A binder for this MarR family EPS-associated transcriptional regulator, from Betaproteobacteria, faces a mixed chemical problem. The site spans helices, strands and loops, with greasy leucine, isoleucine and proline side chains lying beside charged and polar ones. Covering the greasy groups sheds water, but burying a charge without a partner is costly.

Target sequence: MTPEEQASFRLLRAVQQHPEYSQRELAQAVGLSLGRTNYVLRALIEKGWVKIDRFMQSTEKVNKTAYILTPTGLHHRLMLTRNYINRKKQEYAALESELAVLLAEEGEGARSKPVTGFGGPTQQ

Starting binder, a helical minibinder: SISKYLKFFFILKRGMDPDELAAYFKLLIDEYADEYKLSDKERELLKKIPEEVVSLSEEEILKNPKLKEKIEKIMKFSMEQ

Folding the sequences together gives this model.
């Protein structure tokens, strides 16, 4: 992911987790400046992934802003997470396979006379 | 008292129309079902929850302990993503 995509992903996740956070609270949560947070949030709103909802807080008669992830925004946030996780799973599976091969070769080398043609044949 | 998970659900419910809320919650349920490897039947049963809750008031939801627990479970999952 590019740095811009990472900032968008972090903000989408923060908005999903904290729908009542202000821009300043969101900026603090994701480790971005307020100015950069404002810029990225506006881009996400333009894409229709985030919307602004203003409501009267019932106990204090104070207008409050919520940044709400739209269904489209949630879909993209989930898809980005799933793609990242799937890529990492593939990397770990490849590493596990390589380790298994190396460990089998080490065991064969240690015995000096491998007779293990049956050790892993998938072809009977 | 009202858990933070239910409070956040109510924020979403106030900020979305019923169709939006149902679509949002169904996406979360699909993620939940994938994570816990639920059957297609279990997944579809869970997706009936959004259809039920979009027409209910916050008070009606609070008076239904089983529905409340299901909403909280999905919201907890969402907030831990």
């Amino acid at each position: 992911m590019t740095p811009e995509e990472q900032a968008s992903f972090r903000l989408l996740r923060a908005v999903q987790q904290h729908p009542e956070y202000s821009q300043r609270e969101l900026a603090q949560a994701v480790g971005l400046s307020l100015g950069r947070t404002n810029y990225v949030l506006r881009a996400l709103i333009e894409k229709g992934w985030v919307k602004i909802d203003r409501f009267m807080q019932s106990t204090e008669k104070v207008n409050k802003t919520a940044y709400i992830l739209t269904p489209t925004g949630l879909h993209h946030r989930l898809m980005l997470t799933r793609n990242y996780i799937n890529r990492k799973k593939q990397e770990y599976a490849a590493l596990e396979s390589e380790l298994a091969v190396l460990l089998a070769e080490e065991g064969e080398g240690a015995r000096s006379k491998p007779v293990t043609g049956f050790g892993g044949p998938t072809q009977q | 008292s009202i858990s933070k998970y239910l409070k956040f659900f109510f924020i979403l419910k106030r900020g979305m129309d019923p169709d939006e809320l149902a679509a949002y919650f169904k996406l979360l349920i699909d993620e939940y079902a994938d994570e816990y490897k639920l059957s297609d039947k279990e997944r579809e049963l869970l997706k009936k929850i959004p259809e039920e809750v979009v027409s209910l008031s916050e008070e009606e939801i609070l008076k239904n302990p089983k529905l409340k627990e299901k909403i909280e479970k999905i919201m907890k999952f969402s907030m831990e993503q």

All structures and outcomes here come from computational prediction of the interface, not from measurement. Every edit is to the binder and is made on the running best, which is initially the starting design.

## Variant 1: E20W

Problem: How does E20W affect this binder compared with the running best?

Solution: It is predicted to underperform by a wide margin. Binder E20, in helix 2, forms a salt bridge with target K51 and rests against target P71. With tryptophan there, no reliable bound arrangement emerges. The indole is bulky and cannot supply a negative charge, either of which could explain the loss.

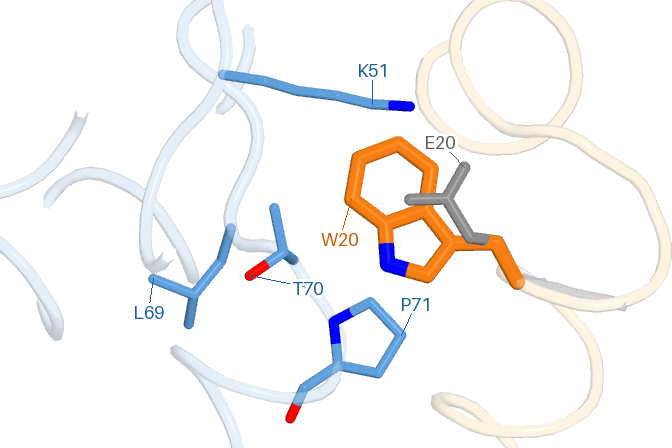
E20W overlaid on the earlier design's pose near target K51 and P71, with the old side chain gray, the new one orange and target residues blue, as in all close-ups. The close-ups each come from a single predicted structure, whose polar contacts are dashed; the text counts only contacts that most of the models share.

## Variant 2: M16L

Problem: Is M16L deleterious to binding of the target?

Solution: Yes, it is predicted to be deleterious. Binder M16, in helix 1, only grazes target K51, I68 and L69. Leucine is similarly greasy but shorter and branched, and this variant cannot be placed on the target with confidence. Such faint original contacts do not explain why.

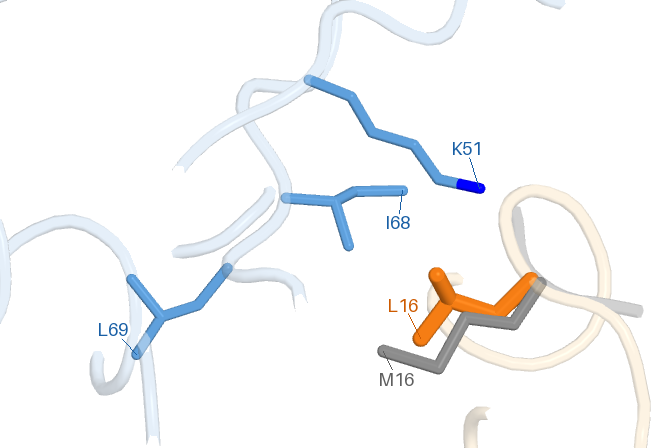
M16L overlaid on the earlier design's pose near target K51, I68 and L69.

## Variant 3: F8Y/D17G

Problem: How is the thermodynamic favourability of binding affected by F8Y/D17G?

Solution: It is predicted to rise sharply. Binder F8, in helix 1, lies against target P19. Tyrosine keeps that contact and also packs against and hydrogen-bonds to target E20, a natural partner for its hydroxyl. Binder position 17, in a loop, has no lasting target contact before or after, though glycine may ease the turn.

Elsewhere, binder M16 settles onto target I68 and binder Y24 leaves target T70. Binder S78 gives up its side-chain hydrogen bond to target Q16 but holds that residue through its backbone. Neither edit can be credited alone, and both are carried forward in the new running best.

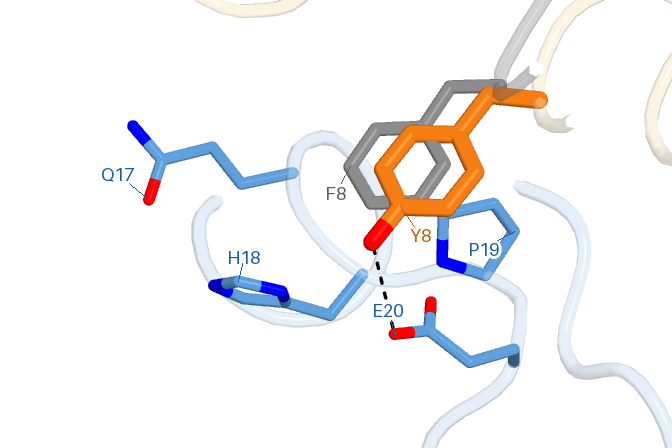
F8Y beside target Q17, H18, P19 and E20.

## Variant 4: E31I

Problem: How does E31I compare with the running best?

Solution: It probably falls far short. Binder E31, in helix 2, packs against target L78 and forms a salt bridge with target R82. Isoleucine keeps the packing but cannot pair with the arginine, a likely cause of the drop. Contacts also shift elsewhere: binder L27 trades target P71 for H75, and binder M16 leaves target I68.

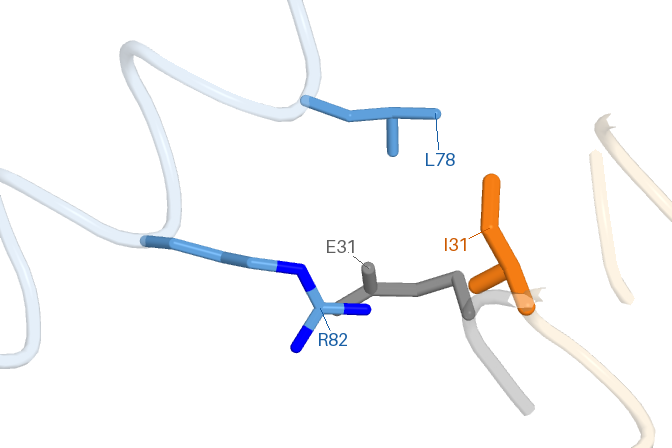
E31I beside target L78 and R82.

## Variant 5: S78L

Problem: Does S78L harm binding of the target?

Solution: Yes, the predicted harm is large. Binder S78, in helix 5, hydrogen-bonds through its backbone to target Q16, whereas the leucine variant has no dependable pose. Leucine has the same backbone groups, so the inferred trouble is a larger, nonpolar side chain beside a polar partner.

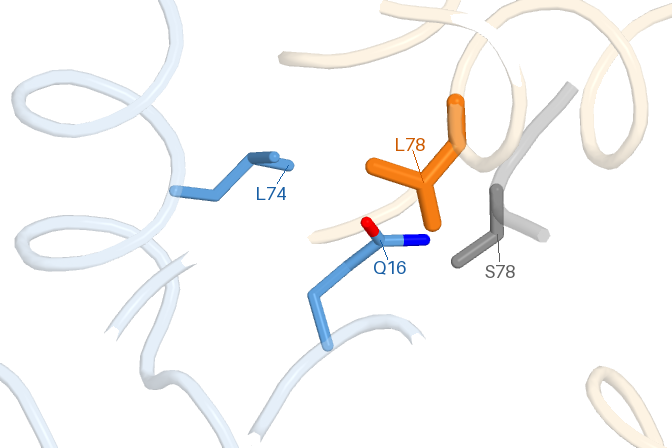
S78L near target Q16 and L74.

## Variant 6: G15V/E31K

Problem: What does G15V/E31K do to the favourability of binding?

Solution: It is expected to drop steeply. Binder G15, in helix 1, makes a backbone hydrogen bond to target K51, which valine exchanges for packing on target D53 and I68. Binder K31 still lies against target L78, but puts a positive charge beside target R82 where the salt bridge was. Repulsion is plausible, though the edits' effects cannot be separated.

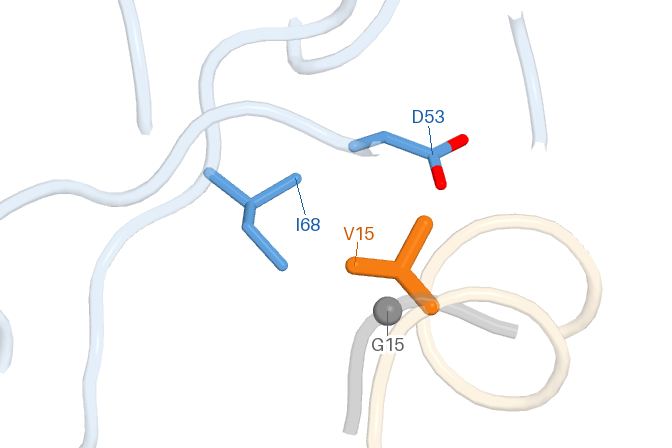
G15V beside target D53 and I68.

## Variant 7: I11K/S78I

Problem: How does the binder fare with I11K/S78I?

Solution: It probably does far worse than the running best. Binder I11, in helix 1, packs against target P19, and binder S78 bonds to target Q16. The variant yields no trustworthy pose. Lysine brings charge to a greasy contact and isoleucine brings bulk to a polar one, so either could be responsible.

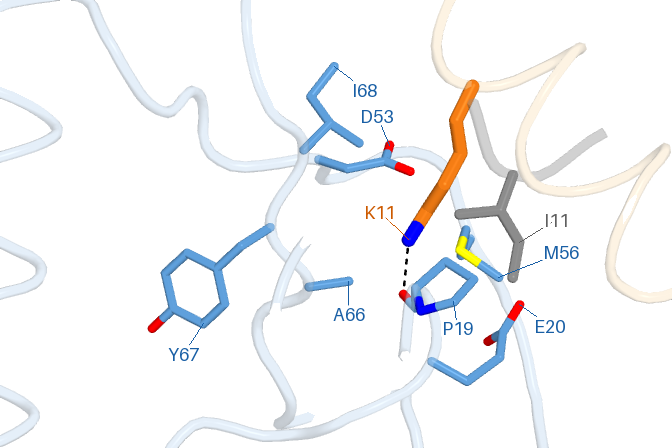
I11K with nearby target residues including P19, E20, D53 and I68.

## Variant 8: I11L

Problem: Is I11L deleterious to binding?

Solution: Yes, severely so in the prediction. Binder I11 rests on target P19, but with leucine the complex cannot be modelled confidently. These side chains are isomers that branch at different carbons, which suggests that shape matters here as well as greasiness.

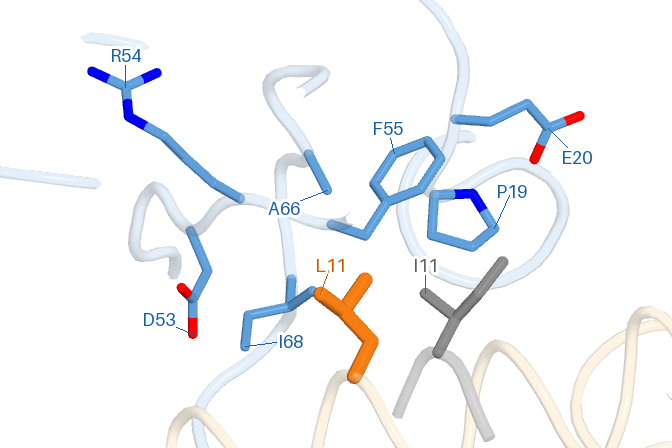
I11L with nearby target residues including P19, E20, F55 and I68.

## Variant 9: Y24M

Problem: How is the favourability of binding affected by Y24M?

Solution: It is predicted to fall a long way. Binder Y24, in helix 2, packs against target L69 and L74. Methionine keeps these and also reaches target T70 and P71. However, binder Y8 loses target E20 and binder I11 loses target P19. The flexible chain may seat the binder differently from the ring, so that wider local contact comes at helix 1's expense.

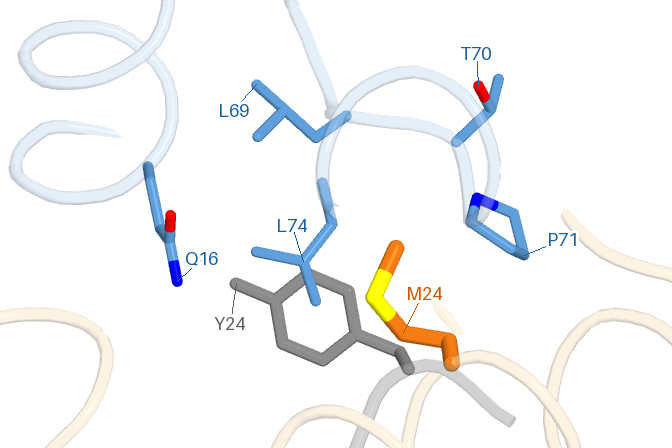
Y24M beside target L69, T70, P71 and L74.

## Variant 10: Y24W/S78A

Problem: How does Y24W/S78A measure up to the running best?

Solution: It probably underperforms heavily. Binder W24 keeps target L74, adds P71, and hydrogen-bonds to the backbone of L69 instead of packing on it. Binder A78 merely brushes target Q16 and R77, without serine's backbone bond. Binder Y8 also moves from target E20 to Q16, and binder R14 leaves target F55. The larger ring may displace the binder, but neither edit is isolated.

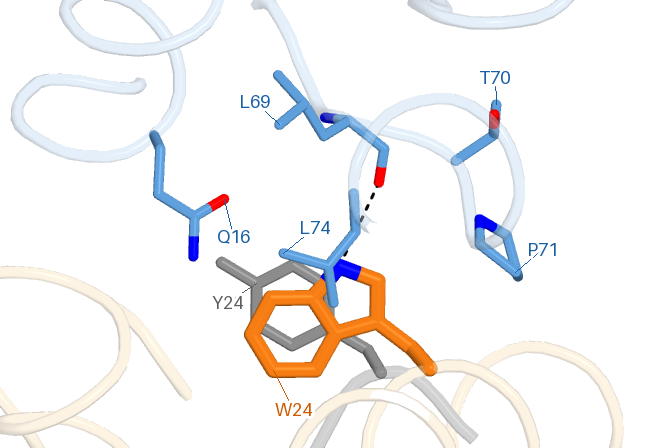
Y24W beside target L69, T70, P71 and L74.

## Variant 11: G15S

Problem: Is G15S detrimental to binding?

Solution: Yes, it is predicted to be detrimental. Binder S15 keeps glycine's backbone bond to target K51 and adds a hydrogen bond to target D53, while binder E31 gains a salt bridge with target R77. Yet binder Y8 loses target E20 and binder I11 loses target P19. Even a small side chain here may nudge helix 1 away from that target loop.

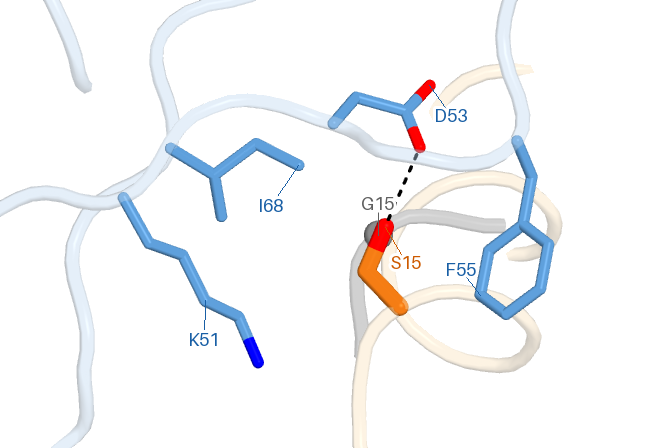
G15S beside target K51, D53, F55 and I68.

## Variant 12: I11P

Problem: What happens to the favourability of binding with I11P?

Solution: The computed favourability goes down greatly. Binder I11 packs against target P19, whereas proline only skims target I68. Binder L12 also leaves target I68, and binder A23 leaves target P71. Proline lacks the backbone NH that a helix uses for hydrogen bonding, so it may distort helix 1 as well as losing isoleucine's fit.

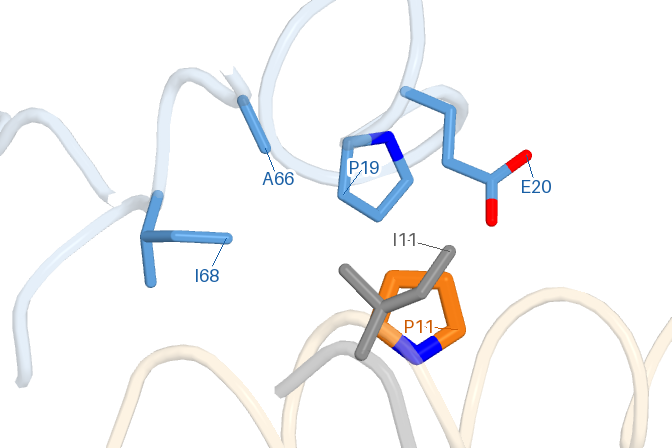
I11P near target P19, E20, A66 and I68.

## Variant 13: R14Q/E20R

Problem: How does R14Q/E20R affect this binder relative to the running best?

Solution: It probably performs much worse. Binder R14, in helix 1, forms a salt bridge with target D53 and lies against target F55, while binder E20 pairs with target K51. The variant has no credible bound arrangement. Glutamine removes one charge and arginine reverses the other, so lost charge pairing is a reasonable inference, though each edit's share is unknown.

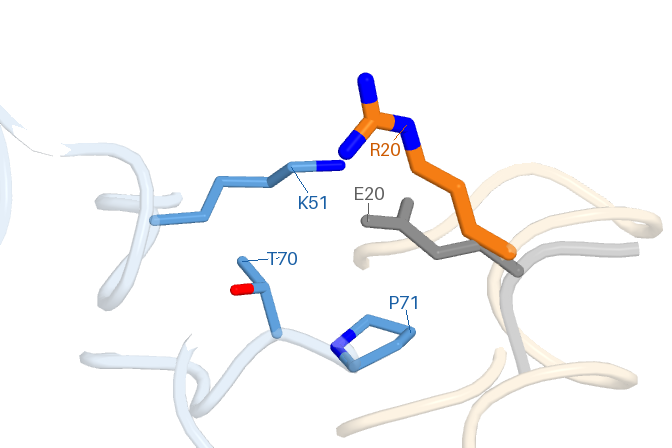
E20R overlaid on the earlier design's pose near target K51, T70 and P71.

## Variant 14: F77Q

Problem: Does F77Q impair binding of the target?

Solution: Yes, a large impairment is predicted. Binder F77, in helix 5, has only glancing contact with target Q16, and glutamine makes no lasting target contact. Binder S78 switches from a backbone to a side-chain bond with target Q16, and binder Y8 loses target E20. The direct contact explains little, but the ring may support the binder's own fold.

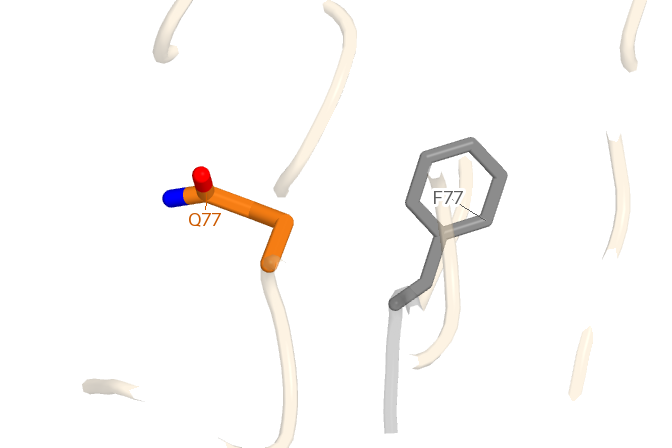
F77Q, with no target residue close enough to be drawn.

## Variant 15: M16L

Problem: How is the favourability of binding affected by M16L, now made alongside Y8 and G17?

Solution: It is predicted to go up. In the running best, binder M16 packs against target I68. Leucine keeps that contact and adds target T70, its branched tip plausibly fitting the nonpolar parts of both. The same edit fares worse in the starting design, where M16 only grazes the target, so F8Y/D17G may position this residue to benefit. M16L is carried forward in the new running best.

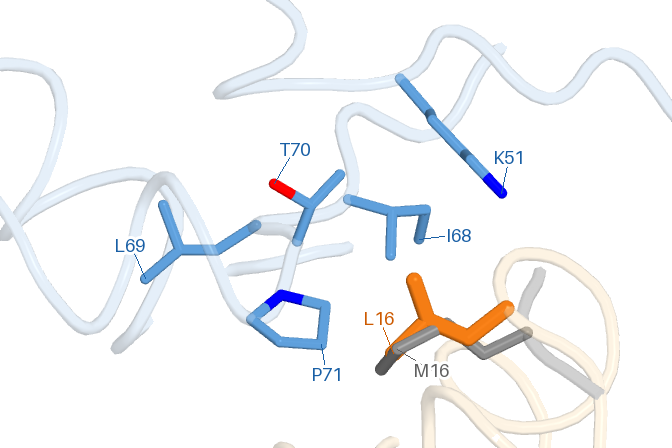
M16L near target K51, I68, L69, T70 and P71.

## Variant 16: L16I

Problem: How does L16I compare with the running best?

Solution: It probably underperforms by a long way. Binder L16 sits against target I68 and T70, but the isoleucine variant finds no convincing pose. Isoleucine branches next to the backbone, which may suit neither this part of helix 1 nor the target surface it faces.

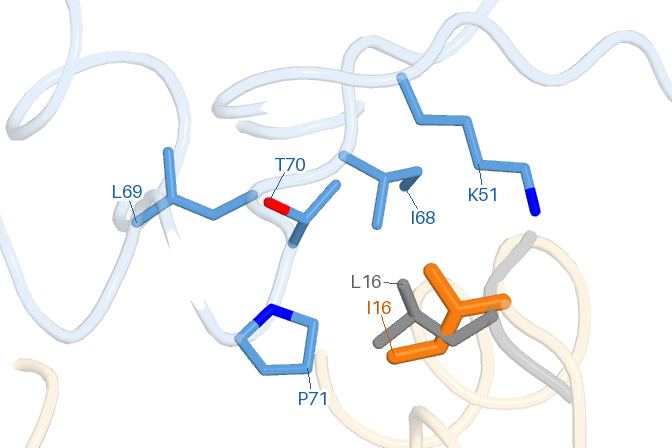
L16I near target K51, I68, L69, T70 and P71.

## Variant 17: L16K

Problem: Is L16K deleterious to binding?

Solution: Yes, it is predicted to be strongly deleterious. Lysine replaces binder L16, which packs on target I68 and T70, and no reliable complex results. A positive charge probably sits poorly on this largely nonpolar patch, especially with target K51 nearby.

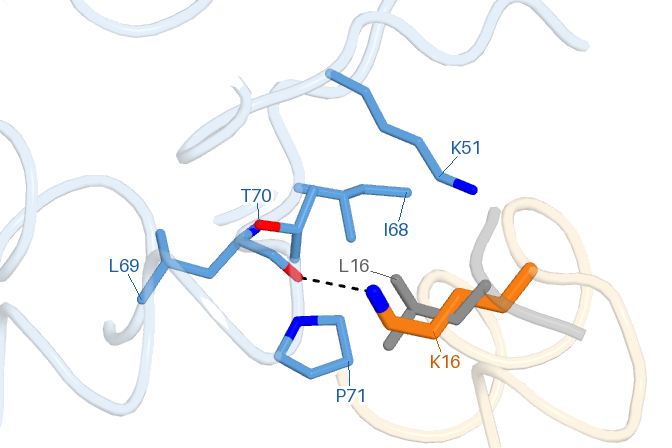
L16K near target K51, I68, L69, T70 and P71.

## What this target wants

The overall best design carries F8Y/M16L/D17G. Its interface is modelled with confidence, and it is predicted to bind far better than the starting design.

Final binder: SISKYLKYFFILKRGLGPDELAAYFKLLIDEYADEYKLSDKERELLKKIPEEVVSLSEEEILKNPKLKEKIEKIMKFSMEQ

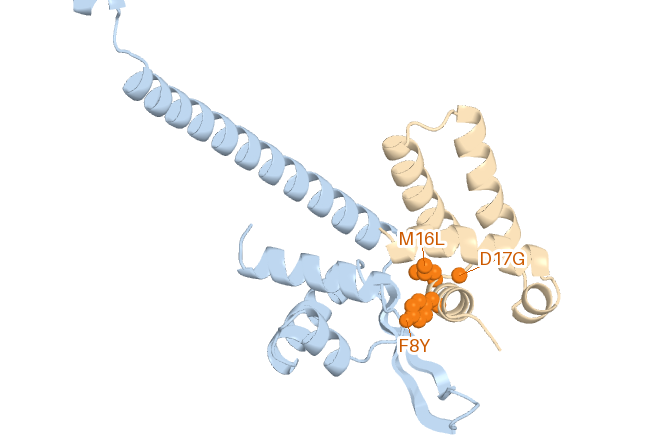
The whole final complex, with the target pale blue, the binder pale orange and the side chains that differ from the start as orange spheres.

On binder helix 1, the predictions favor Y8 and I11 against target P19 and E20, with the tyrosine supplying a hydrogen bond. They favor glycine at 15 and, once Y8 and G17 are present, leucine at 16 against target I68 and T70. Y8 and G17 are supported only as a pair.

On binder helix 2, A23, Y24, L27 and L28 cover the greasy patch formed by target L69, P71 and L74, with tyrosine preferred at 24. Around this packing, the predictions favor complementary charges: binder R14 with target D53, binder E20 with target K51, and binder E31 with target R82. On helix 5, they favor keeping the small, polar S78 by target Q16 and the aromatic F77 next to it.

The changes to avoid, by these predictions, are removing or reversing the paired charges, putting charge or proline into helix 1's greasy contacts, and adding bulk at binder positions 15 or 78. Even swapping leucine and isoleucine at 11 or 16 is disfavored. A new local contact is no guarantee of improvement, particularly when binder Y8 and I11 lose their hold on the target loop.